# Substitutions in a nanobody against a HAD family hydrolase

The target is a HAD family hydrolase from Erysipelotrichales.

Target sequence: MKILISDLDGTIYRNKNVLAPDLKKLNEFIVENMLVIATGRNEFSFSFFTNQFDLSYSYVILCNGALIKDKNHQTIIQHSFNKIDDILQIFKIIDQFQKYQISVSLSFEDGILNFPKYQSKFYEQIKTNLNYGVIGIAIEIVNCSIAVVDKLYQQLPKDLSFCVERNNQYIDIIPKGISKKSAIIELMNKYNFNKNDIYMIGDYYNDLSMFEINDNSFIINNDIEELNNSAKYVVDSICDCIDIINNENNIKK

Starting nanobody, numbered sequentially along the chain: DVQLVESGGGLVQPGGSLRLSCAYSGSTSDIDIMDWYRQAPGKERELVAGIRFPEGGYADSTNYADSVKGRFTISRDSAKNTVYLQMNSLKPEDTAVYYCNAKYFGYLSPKEYWGQGTQVTVSS

All structures and outcomes here are computed predictions, and no binding has been measured.

## Tyr107→Asp + Ser109→Thr

Applied to the starting design, the first parent, these CDR3 substitutions strongly disfavor predicted binding. The binder's Tyr107 lies against target Gly40, Arg41 and Tyr170 and hydrogen-bonds to Asp172, while its Ser109 hydrogen-bonds to target Asn114. Aspartate removes the ring and may bring like charge near Asp172, and threonine adds a branch. The candidate has no reliable modelled placement, and the parent stays.

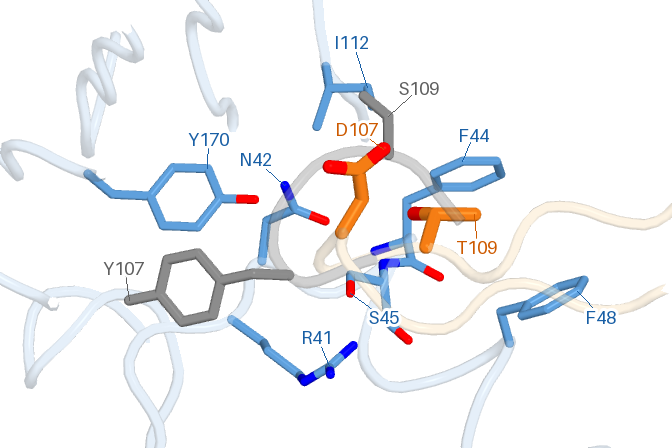
Tyr107→Asp + Ser109→Thr, overlaid on the parent's pose near target Arg41, Ser45 and Tyr170, with old side chains gray, new ones orange and target residues blue. Each close-up shows one of several predicted models, with close polar atoms joined by dashes; some don't hold up in repeat predictions, and the text doesn't count them.

## Ile33→Val + Glu55→Lys

The predicted binding outcome against the parent is a large loss. Ile33, in CDR1, only grazes target Gln52, whereas Glu55, in CDR2, forms a salt bridge with target Lys16. Reversing that charge could turn attraction into repulsion, although the candidate's position is too uncertain to confirm it. Neither substitution is kept.

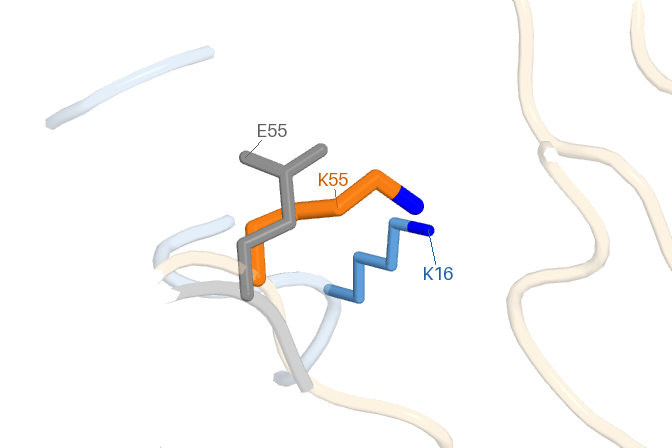
Glu55→Lys, overlaid on the parent's pose beside target Lys16.

## Phe53→Glu + Leu108→Ile

Between this candidate and the parent, the predicted advantage goes to the candidate. In CDR3, Ile108 reproduces leucine's contacts with target Ala138 and Tyr170 and its backbone hydrogen bond to Asn42. The binder's Phe53, in CDR2, just brushes target Lys16, and glutamate stays similarly peripheral to Asn15 and Lys16.

An acid near a lysine may help, but the binder's Glu55 loses its salt bridge to that same lysine, so the contacts do not explain the gain. Both substitutions pass into the new parent.

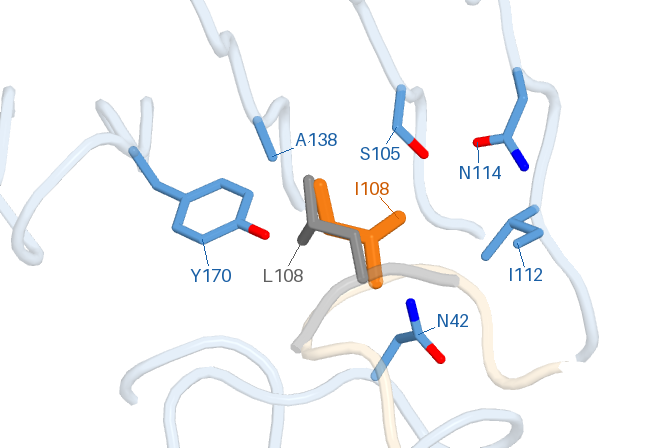
Leu108→Ile beside target Asn42, Ala138 and Tyr170.

## Ile33→Val + Arg52→Gln + Pro110→Met

This combination sharply weakens predicted affinity. In the parent, CDR2's Arg52 rests against target Asn17 and Phe53, which Ile33 touches lightly. CDR3's Pro110 sits on the target helix bearing Phe44, Ser45 and Phe48. Methionine is also hydrophobic, but lacks the ring that restrains the backbone and may let the loop slacken. No dependable complex emerges, and all three substitutions are dropped.

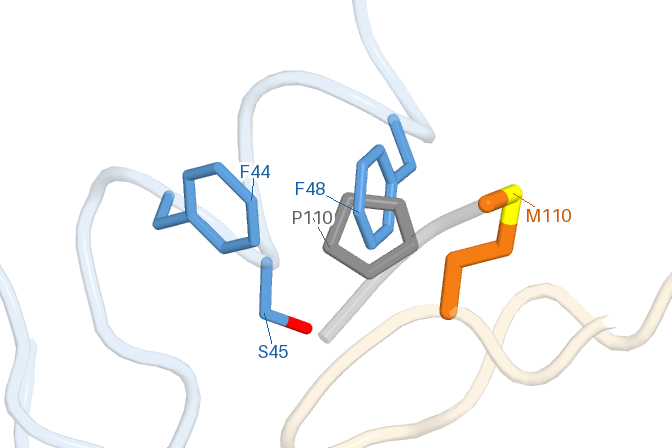
Pro110→Met beside target Phe44, Ser45 and Phe48.

## Arg52→Gln + Pro110→Met

The predicted binding verdict is much worse than for the parent, so this pair suffices for a loss without Val33. The binder's Gln52 stays against target Asn17 and hydrogen-bonds to the Lys16 backbone, but gives up target Phe53. Met110 retains proline's partners on the helix.

Nearby, however, the binder's Ile108 loses its backbone bond to target Asn42 and gains contact with Ile139 and Glu140, while Ser109 lets go of target Asn114. This suggests that proline holds the neighboring loop in register, though its role is not isolated. The parent stands.

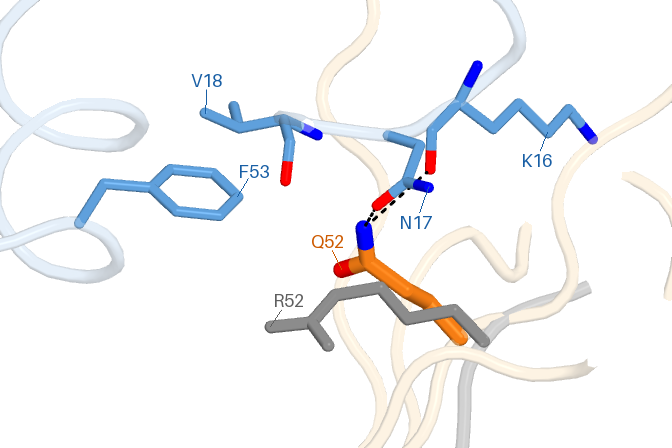
Arg52→Gln beside target Lys16, Asn17 and Phe53.

## Lys103→Arg + Gly106→Asp

Predicted affinity falls steeply with these CDR3 substitutions. The binder's Lys103 lies along target Phe48 and Gln52, and arginine keeps its charge with a broader tip. Gly106 hydrogen-bonds through its backbone to target Arg41 and Ser45, a close approach that may leave no room for a side chain. The candidate cannot be placed with confidence and is set aside.

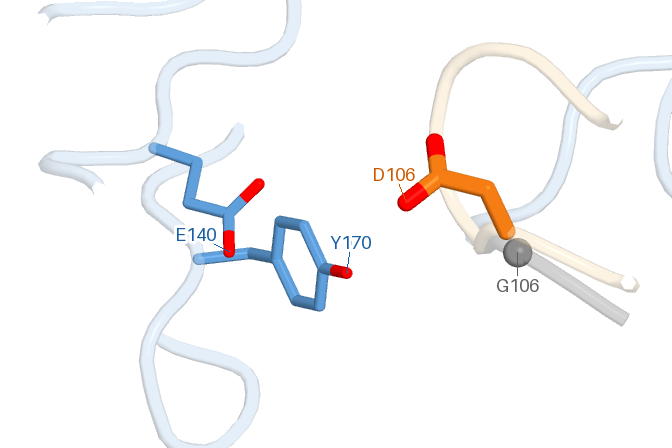
Gly106→Asp beside target Glu140 and Tyr170.

## Glu53→Asp + Phe105→Glu + Ser109→Thr

Applied to the parent, this set heavily disfavors predicted binding. CDR3's Phe105 nestles among target Tyr13, Phe48, Phe49, Gln52 and Phe53, a largely aromatic pocket where burying a carboxylate should be costly. Asp53 shortens a peripheral binder side chain, and Thr109 may disturb the bond to target Asn114. With the new contacts unresolved, the blame cannot be divided. None is retained.

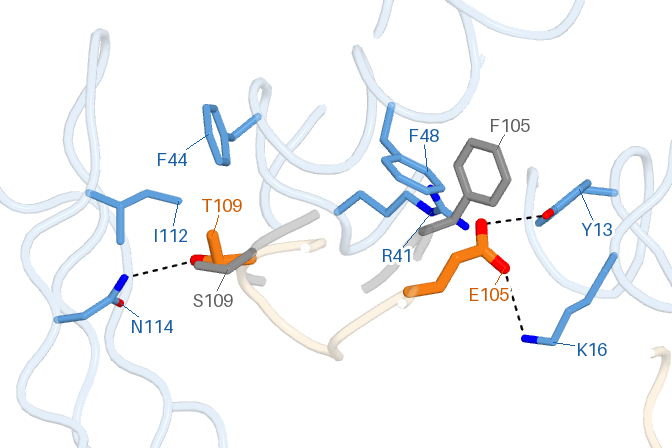
Phe105→Glu + Ser109→Thr near target Tyr13, Phe48 and Asn114.

## Asp32→Asn + Gly106→Asn

The computed binding outcome is a heavy loss relative to the parent. Neutralizing Asp32, in CDR1, removes the charge behind its salt bridge to target Lys16. Asparagine at binder position 106 is uncharged, yet like aspartate it adds bulk where the backbone meets target Arg41 and Ser45. Either could account for a candidate that finds no convincing fit, and the parent is unchanged.

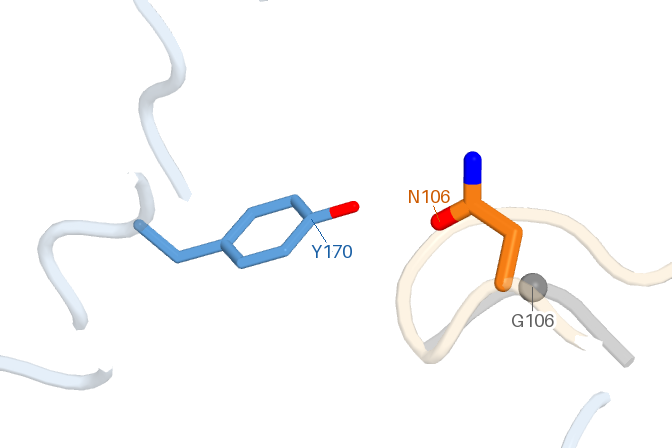
Gly106→Asn, overlaid on the parent's pose beside target Tyr170.

## Ile31→Asp + Phe105→Tyr

In predicted binding, the parent holds a wide advantage over this candidate. Ile31, in CDR1, now only skims target Lys16, and aspartate puts a negative charge at this edge. Tyr105 keeps the binder's ring but adds a hydroxyl, for which the target's aromatic pocket may offer neither space nor a partner. The modelled arrangement is unreliable, and the pair is discarded.

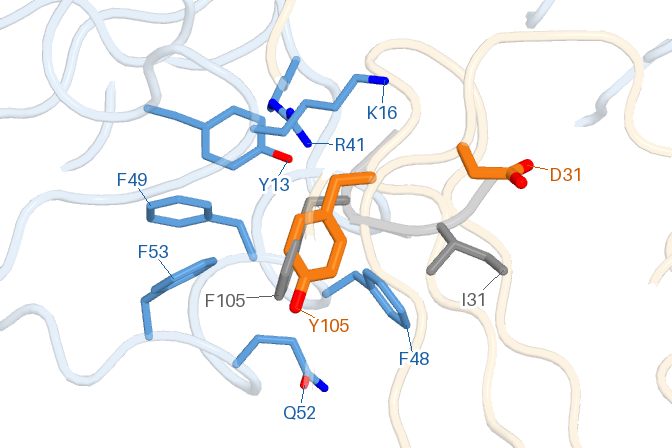
Ile31→Asp + Phe105→Tyr near target Lys16, Phe48, Phe49 and Phe53.

## Tyr107→Leu + Ser109→Trp

These substitutions greatly weaken expected affinity. In this parent, the binder's Tyr107 hydrogen-bonds to target Asn167 as well as Asp172, while lying against Arg41 and Tyr170. Leucine preserves hydrophobicity but offers neither a flat ring nor a hydroxyl. Tryptophan is far larger than the serine that bonds to target Asn114. No trustworthy geometry results, and the parent remains.

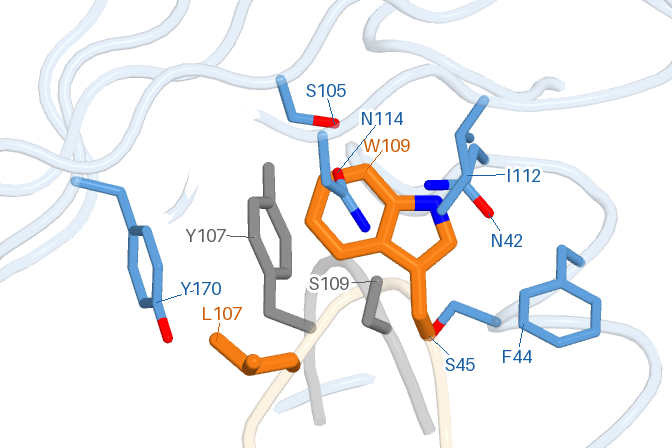
Tyr107→Leu + Ser109→Trp, overlaid on the parent's pose near target Ser45, Asn114 and Tyr170.

## Arg52→Lys + Ser109→Gly

The verdict on predicted binding is a severe decline from the parent. Lysine preserves the charge of the binder's Arg52 but loses the flat guanidinium group, which may matter against target Asn17 and Phe53. Gly109 has no hydroxyl for target Asn114 and makes the loop more flexible. The candidate's contacts cannot be read reliably, and it goes no further.

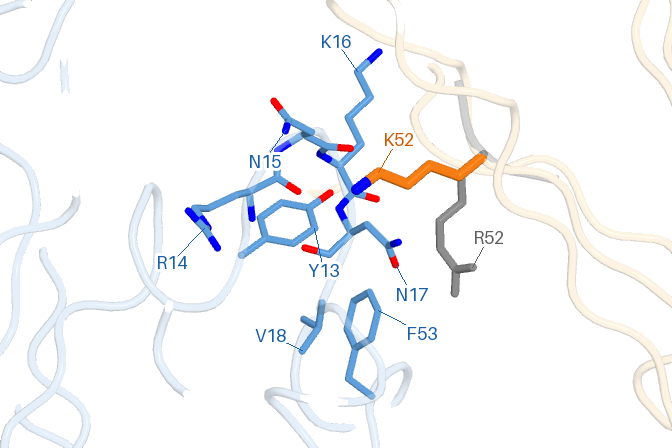
Arg52→Lys, overlaid on the parent's pose near target Lys16, Asn17 and Phe53.

## Glu53→Gln + Phe105→Trp

Modelled affinity drops far below the parent's. Gln53 removes a binder charge that only fringes target Asn15 and Lys16. Trp105 brings a double ring to the pocket around target Phe48 and Phe49. Taken with the tyrosine candidate, this suggests little room beyond phenylalanine, though neither is tested alone or yields a credible complex. Both substitutions are left behind.

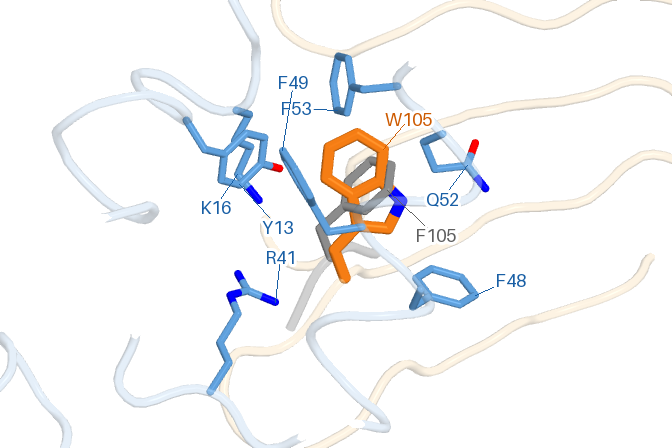
Phe105→Trp among target Tyr13, Phe48, Phe49 and Phe53.

## Ile33→Val + Arg52→Ile

Applied to the parent, this pair favors predicted binding. The binder's Val33 remains marginal, its light contact moving from target Phe53 to Gln52. Its Ile52 keeps arginine's contacts with target Asn17 and Phe53 and adds Lys16.

A nonpolar side chain plausibly suits the phenyl ring and the lysine's hydrocarbon stem better than arginine, lysine or glutamine, and it avoids like charge near Lys16. Valine's share is unknown, and both are carried forward.

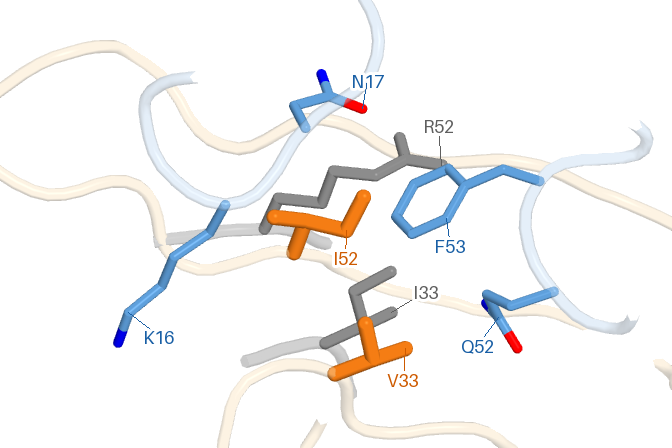
Ile33→Val + Arg52→Ile beside target Lys16, Asn17, Gln52 and Phe53.

## Tyr58→Glu + Phe105→Ile

Measured against the parent only in the model, the binding outcome is a gain. In CDR2, Tyr58's glancing contact with target Asn15 becomes a hydrogen bond from Glu58. The binder's Ile105 keeps the backbone bond to target Arg41 and the contacts with Phe48, Phe49 and Gln52, trading Phe53 for Tyr13. The pocket evidently does not require an aromatic occupant.

Elsewhere, the binder's Val33 and Lys103 settle against target Gln52, and Glu55 forms a backbone hydrogen bond to target Asn15. The benefit may be spread across these changes, and the candidate becomes the parent.

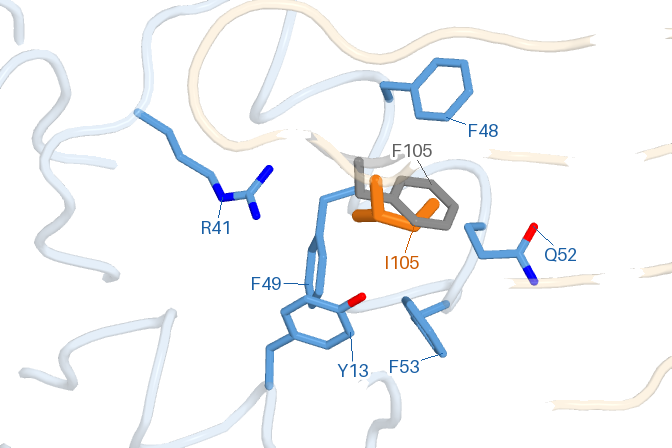
Phe105→Ile among target Tyr13, Phe48, Phe49 and Phe53.

## Ile105→Met + Ile108→Val + Lys111→Trp

Against the parent, this CDR3 candidate has the predicted advantage. Met105 retains target Tyr13, Phe48 and Gln52 and the backbone bond to Arg41, but relinquishes Phe49. Val108 preserves isoleucine's contacts with target Asn42, Ala138 and Tyr170. Trp111, like the lysine before it, only grazes target Phe48.

The binder's Asp35 gains a hydrogen bond to target Gln52, while Lys103 no longer rests closely against that residue. These contacts single out no one substitution, and all three are kept.

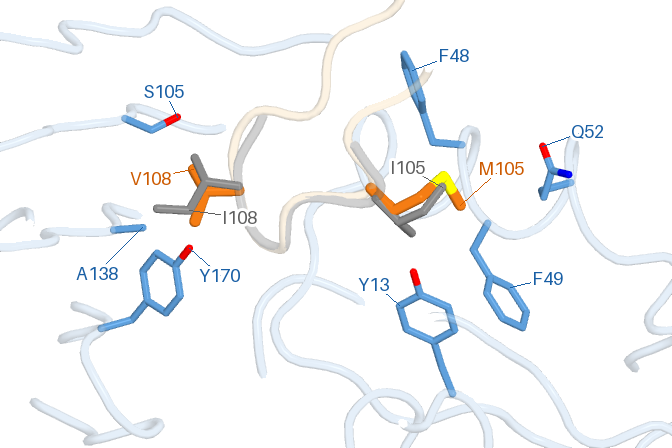
Ile105→Met + Ile108→Val near target Tyr13, Phe48, Ala138 and Tyr170.

## What the predictions favor

The last candidate is the best overall, with a confidently modelled interface and much better predicted binding than the start. It carries Ile33→Val + Arg52→Ile + Phe53→Glu + Tyr58→Glu + Phe105→Met + Leu108→Val + Lys111→Trp.

Final sequence: DVQLVESGGGLVQPGGSLRLSCAYSGSTSDIDVMDWYRQAPGKERELVAGIIEPEGGEADSTNYADSVKGRFTISRDSAKNTVYLQMNSLKPEDTAVYYCNAKYMGYVSPWEYWGQGTQVTVSS

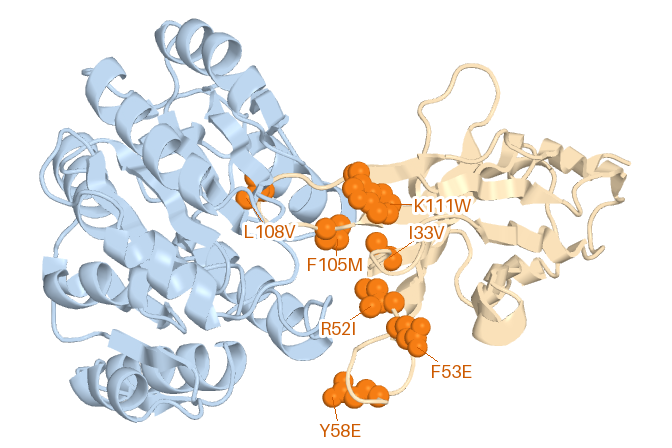
The final complex, with the target pale blue, the binder pale orange and side chains that differ from the start as orange spheres.

Binder residues 105 to 110 carry the core of the interface. Since substitutions always come in groups, the preferences at each position are inferences. The predictions favor a medium-sized nonpolar residue at 105 against target Tyr13 and Phe48, glycine at 106 for the backbone approach to Arg41 and Ser45, and tyrosine at 107 to reach Asn167 and Asp172. They also favor a branched aliphatic residue at 108 against target Ala138 and Tyr170, serine at 109 for Asn114, and proline at 110 on the helix.

Around target Lys16, Asn17 and Phe53, they favor isoleucine at binder position 52 with acidic residues nearby, including Asp32 for its salt bridge. The binder's Asp35 and Lys103 supply hydrogen bonds to target Gln52.

The changes to avoid, on these predictions, are charge or a larger ring at binder position 105, added bulk at 106, replacement of Tyr107, Ser109 or Pro110, and lysine at 52 or 55, close to the target's own Lys16.